The surface covered by this nanobody is a mostly helical face of a histidine kinase/HSP90-like ATPase domain-containing protein from unclassified Eubacteriales. One helix presents methionine and isoleucine side chains and ends in exposed backbone, while another beside it carries acidic residues.

Target sequence: MSNNTIKLSLPLNPAYVSTIRLTSSSISERMNFNVSEVEDIKTAISETATYIINSCNPQHCSSFDVTFKMEAEKLFVDILIPTACSDFLESQDNMSLIMIKGCMNEFKVDKDKLNNVTNIHLMKLKG

Starting nanobody: QVQLVESGGGLVQPGGSLRLSCAASGSTSGVLARGWYRQAPGKQRELVAHIFSNGKLYYADSVKGRFTISRDNAKNTVYLQMNSLKPEDTAVYYCNEVSRYYDYDGGYIGPKVNSWGQGTQVTVSS

Residues are numbered sequentially along each chain, not by an antibody scheme. At the outset, the binder's framework and all three CDR loops gather around target Met95, Ile98 and Met99. CDR2 also meets the helix end near target Gly102, and CDR3 extends over the acidic stretch from Glu39 to Glu47. All structures and effects described here come from computation, not from laboratory measurement. Each variant is made from and compared with the reference, the best design so far.

Changing binder arginine 100 to tyrosine is predicted to diminish binding greatly. In the reference, this CDR3 arginine forms a salt bridge with target Asp40, hydrogen-bonds to Thr43 and lies against Glu39. The variant cannot be placed reliably on the target, but the likely problem is that a neutral ring cannot supply the positive charge that suits this acidic patch.

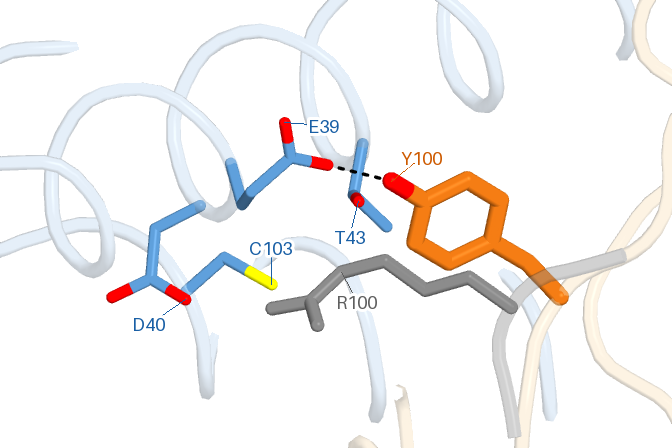
Binder arginine 100 (gray) to tyrosine (orange), with target Glu39, Asp40, Thr43 and Cys103 in blue. These views use one predicted model apiece and draw its polar contacts as dashes; the description keeps to bonds found in a majority of the models.

The next variant changes binder leucine 32 to arginine and tyrosine 58 to glutamine, a pair predicted to diminish binding sharply. Leu32 in CDR1 rests on target Met99, and Tyr58 in CDR2 on target Ile98. No dependable arrangement emerges for the variant. Both substitutions bring polar groups to a hydrophobic surface, a plausible cost that cannot be assigned to either alone.

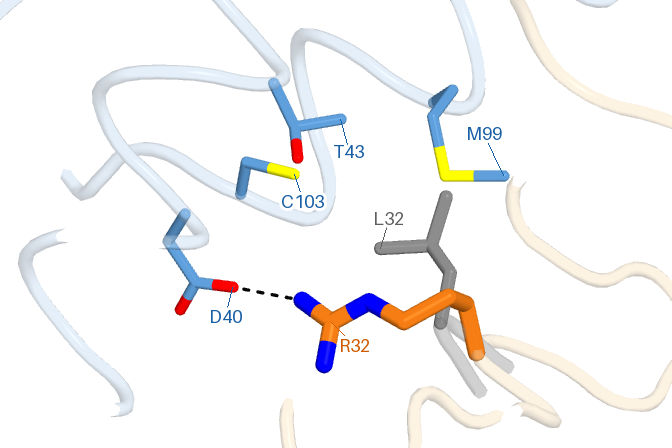
Binder leucine 32 to arginine, with target Asp40, Thr43, Met99 and Cys103.

Together, phenylalanine 52 to leucine in CDR2 and glycine 110 to leucine in CDR3 are predicted to diminish binding. The smaller Leu52 keeps the ring's contacts with target Met99 and Gly102 but misses Ile98, while Leu110 loses the glycine's faint touch on target Glu47. The binder also shifts: its Ala33 and His50 leave target Met99, and His50 meets Met95 instead. Poorer coverage of the hydrophobic helix may be responsible, though either substitution could cause the shift.

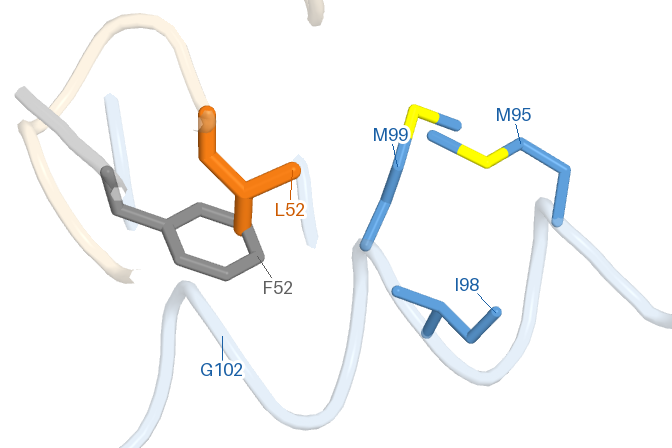
Binder phenylalanine 52 to leucine, with target Met95, Ile98, Met99 and Gly102.

With binder glycine 106 changed to phenylalanine, predicted binding stays about the same. This CDR3 glycine has no lasting target contact, and the new ring only grazes target Val17 and Ser18, probably burying too little surface to matter. A hydrogen bond from the backbone of binder Ile109 to target Ser46 appears without evident benefit. The starting design remains the reference.

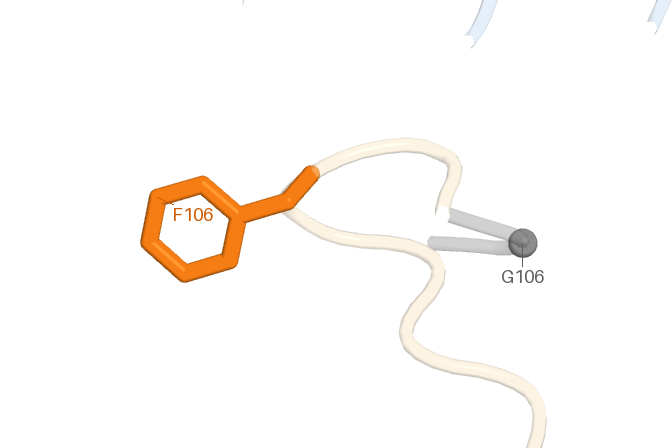
Binder glycine 106 to phenylalanine, with the old binder laid onto the new pose and no target residue near enough to draw.

Combining binder leucine 32 to alanine with arginine 100 to lysine is predicted to diminish binding severely. Lys100 still hydrogen-bonds to target Thr43, but its salt bridge goes to Glu39 instead of Asp40. Ala32 still touches target Met99, yet binder Ala33, His50 and Val98 all lose that methionine. The smaller alanine may loosen the hydrophobic cluster, or lysine may be a poor substitute for arginine's broad guanidinium group. Preserving the charge is not enough in this pairing.

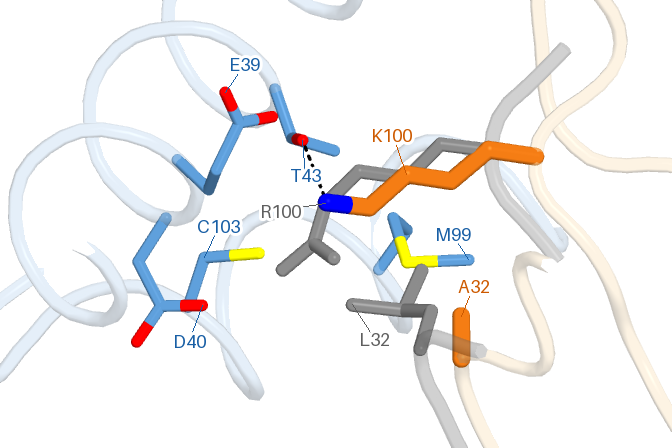
Binder arginine 100 to lysine and leucine 32 to alanine, with target Glu39, Asp40, Thr43, Met99 and Cys103.

Changing proline 111 to isoleucine in CDR3 is predicted to boost binding. The proline lies against target Glu47 and Met99, and isoleucine keeps both while also reaching Thr43. Its branched hydrocarbon side chain probably fills the space between the acidic and hydrophobic helices more fully. This variant becomes the reference.

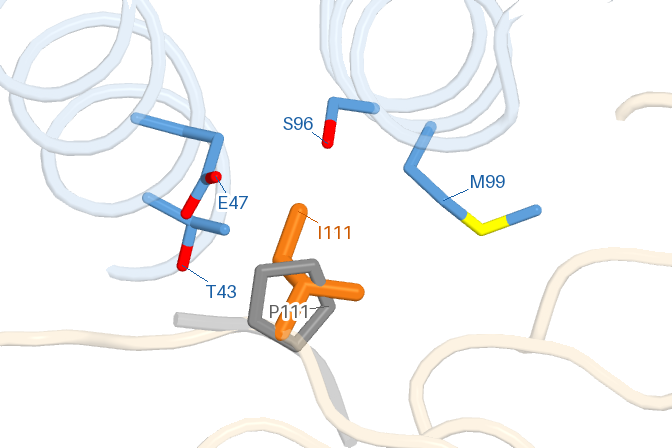
Binder proline 111 to isoleucine, with target Thr43, Glu47, Ser96 and Met99.

In CDR1, threonine 28 to serine leaves predicted binding essentially unchanged. Neither residue holds a contact with the target, so removing a methyl group is expected to matter little. Elsewhere, binder Tyr108 settles against target Glu47, but the substitution is not kept.

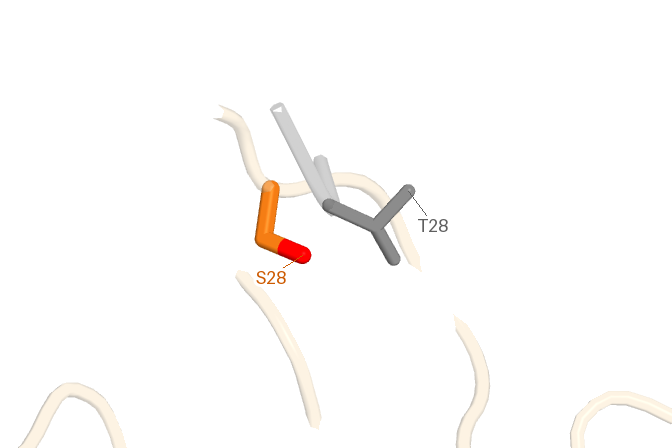
Binder threonine 28 to serine, with no target residue close enough to show.

Isoleucine 109 to lysine, in CDR3, is predicted to boost binding. In the reference, the isoleucine leans on target Arg21 and Lys42, whereas the lysine has no persistent partner. The contacts therefore do not explain the gain, although a residue comfortable in water might let the loop sit more favorably. Lys109 joins Ile111 in the reference.

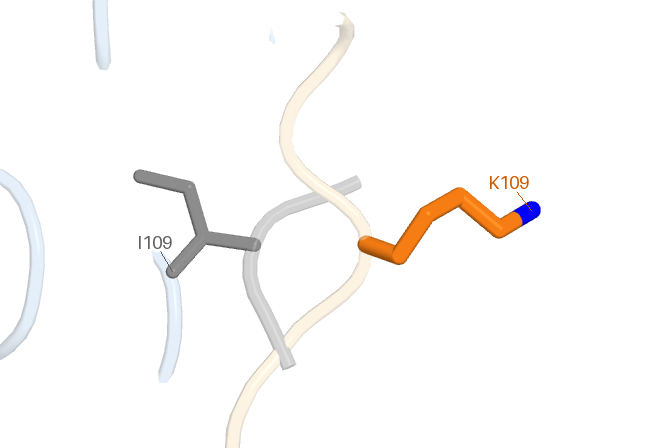
Binder isoleucine 109 to lysine, with the old binder laid onto the new pose and no target residue within drawing range.

Changing binder tyrosine 108 to histidine is predicted to diminish binding. This CDR3 tyrosine now lies against target Arg21 and hydrogen-bonds to Glu47. Histidine merely brushes target Val17, Arg21 and Thr50, and the hydrogen bond disappears. Although aromatic and polar, it seems too short to do both of the tyrosine's jobs.

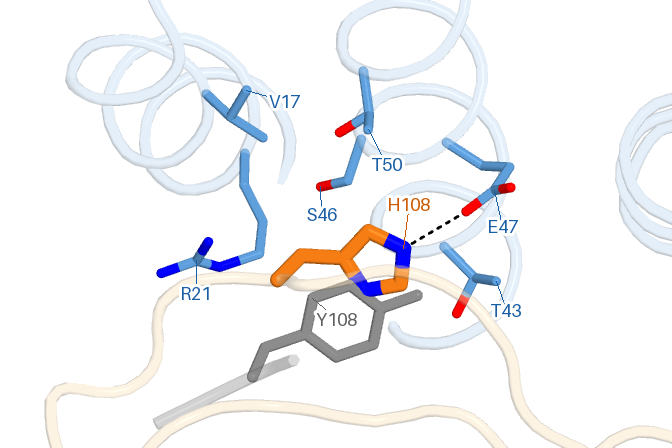
Binder tyrosine 108 to histidine, with target Val17, Arg21, Glu47 and Thr50 among the residues shown.

In CDR2, lysine 56 to asparagine and tyrosine 58 to leucine are together predicted to boost binding. Lys56 hydrogen-bonds to the backbone of target Lys101 and Met104, while the shorter Asn56 bonds to that of Gly102 and Met104. Leu58 retains the contact with target Ile98 and adds Lys101. Nearby, binder Tyr37 and His50 gain target Ile98, and binder Leu32 gains target Cys103. The smaller side chains may let the binder sit closer to the helix, though their separate contributions are unresolved. Both are carried forward.

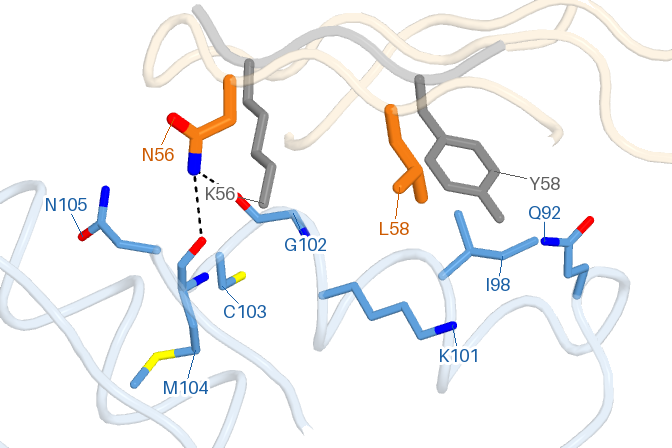
Binder lysine 56 to asparagine and tyrosine 58 to leucine, with target residues including Ile98, Lys101, Gly102 and Met104.

Binder leucine 32 to glutamate, paired with tyrosine 108 to leucine, is predicted to diminish binding greatly. Glu32 keeps target Met99 but loses Cys103, and it places a negative charge near target Asp40. Leu108 contacts target Thr43 and bonds through its backbone to Arg21, but its side chain cannot hydrogen-bond to Glu47. Charge repulsion and the missing tyrosine may both contribute.

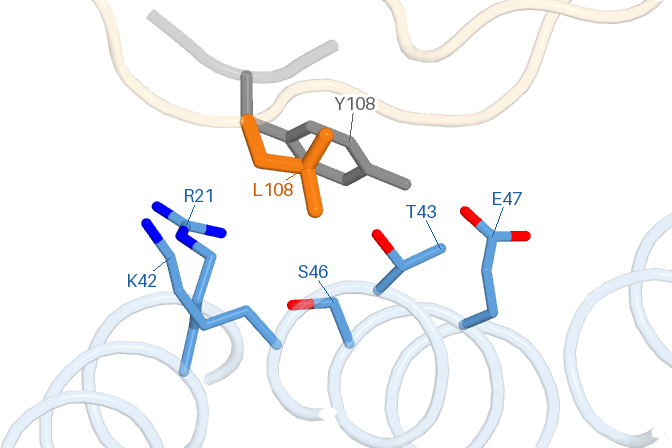
Binder tyrosine 108 to leucine, with target Arg21, Lys42, Thr43, Ser46 and Glu47.

On its own, binder tyrosine 108 to glycine is predicted to diminish binding. The ring's contact with target Arg21 and its hydrogen bond to Glu47 give way to glancing contacts with Val17 and Thr50. Binder Tyr102 takes up target Arg21, and the backbone of binder Ile111 bonds to target Glu47, but this apparently does not compensate. Binder Val98 also loses target Met95.

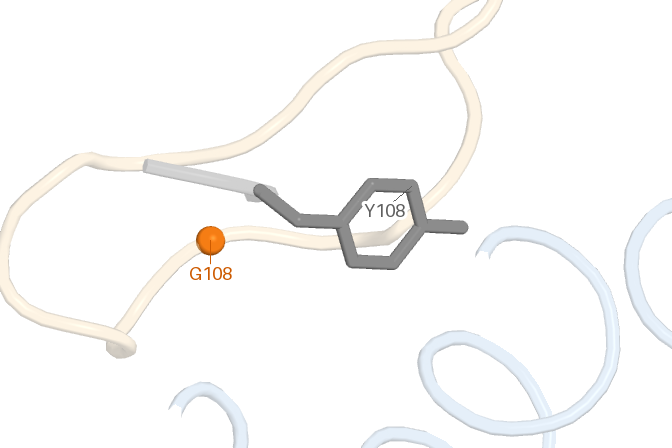
Binder tyrosine 108 to glycine, with the old binder laid onto the new pose and no target residue near enough to appear.

Changing binder glycine 110 to aspartate is predicted to diminish binding drastically. The glycine sits just within reach of target Glu47, and the variant yields no trustworthy model of the complex. An added carboxylate could repel that glutamate, or the loop may depend on glycine's small size and backbone freedom.

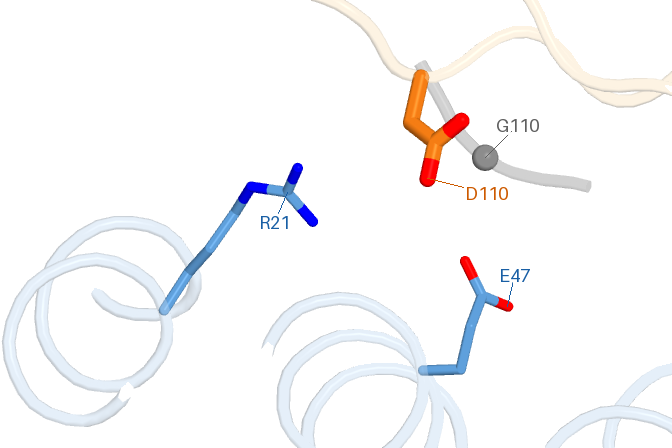
Binder glycine 110 to aspartate, with the variant laid onto the earlier design's pose beside target Arg21 and Glu47.

A variant taking binder tyrosine 108 to serine is predicted to diminish binding. Serine retains a hydroxyl but makes no hydrogen bond to target Glu47 and only skims Arg21, and binder Val98 again parts from target Met95. Together with histidine, leucine and glycine, this suggests that the position benefits from a large ring and a far-reaching hydroxyl in the same side chain.

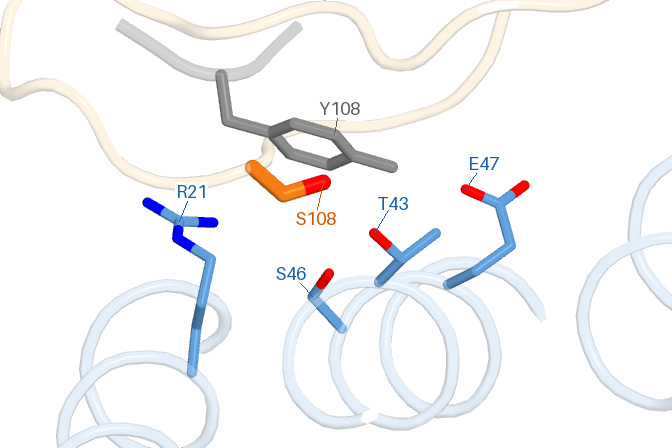
Binder tyrosine 108 to serine, with target Arg21, Thr43, Ser46 and Glu47.

Returning binder asparagine 56 to lysine and isoleucine 111 to proline is predicted to diminish binding steeply. Lys56 resumes its original backbone hydrogen bonds, and Pro111 touches target Met95 as well as Glu47 and Met99. However, binder Leu32 loses target Cys103, and binder Tyr37 and His50 lose target Ile98. This looser fit seems to outweigh the new CDR3 contacts with target Thr43 and Ser46.

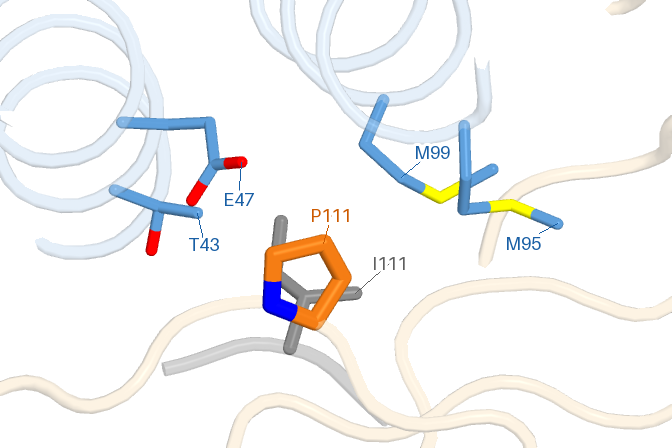
Binder isoleucine 111 to proline, with target Thr43, Glu47, Met95 and Met99.

Pairing binder asparagine 56 to lysine with glycine 110 to leucine is predicted to diminish binding. Lys56 again bonds to the backbone of target Lys101 instead of Gly102, while Leu110, despite its bulk, only grazes target Glu47 as glycine does. Binder Phe52 loses target Ile98, and binder Val98 loses target Met95. These losses may explain the decline, but neither substitution is tested alone.

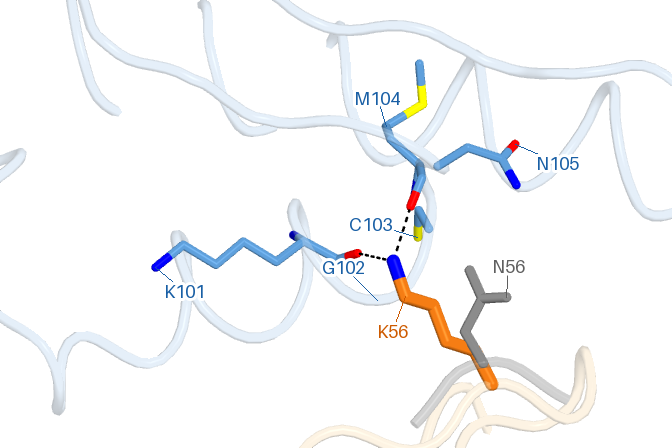
Binder asparagine 56 to lysine, with target Lys101 through Asn105.

The best design overall carries lysine 56 to asparagine, tyrosine 58 to leucine, isoleucine 109 to lysine and proline 111 to isoleucine. Together these are predicted to boost binding greatly over the start, and the interface is modelled with confidence.

Final nanobody: QVQLVESGGGLVQPGGSLRLSCAASGSTSGVLARGWYRQAPGKQRELVAHIFSNGNLLYADSVKGRFTISRDNAKNTVYLQMNSLKPEDTAVYYCNEVSRYYDYDGGYKGIKVNSWGQGTQVTVSS

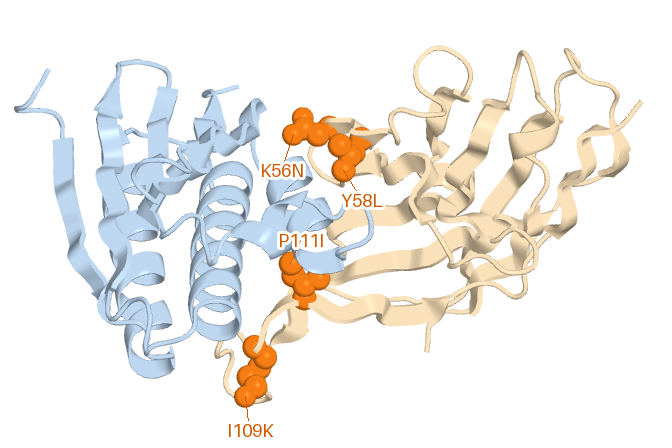
The final complex, with the target in pale blue, the binder in pale orange and the side chains that differ from the start as orange spheres.

The predictions favor a binder that closely surrounds target Met95, Ile98 and Met99 with largely nonpolar and aromatic side chains. Binder Leu32, Ala33, Tyr37, Leu47, His50, Phe52, Val98 and Val113 provide this cover, and Ile111 is preferred to proline for bridging to the acidic helix. Near the end of the hydrophobic helix, the favored pair is a short amide at binder position 56, bonding to exposed backbone, and leucine at 58.

On the polar side, the predictions favor arginine at binder position 100, facing target Asp40 and Thr43, and tyrosine at 108, spanning target Arg21 and Glu47. Lysine is preferred to isoleucine at binder position 109, and glycine is best retained at 110. The changes to avoid are those that put charge into the hydrophobic cluster, place acidic side chains near target Asp40 or Glu47, shorten binder Tyr108, or loosen the fit around target Ile98 and Met99.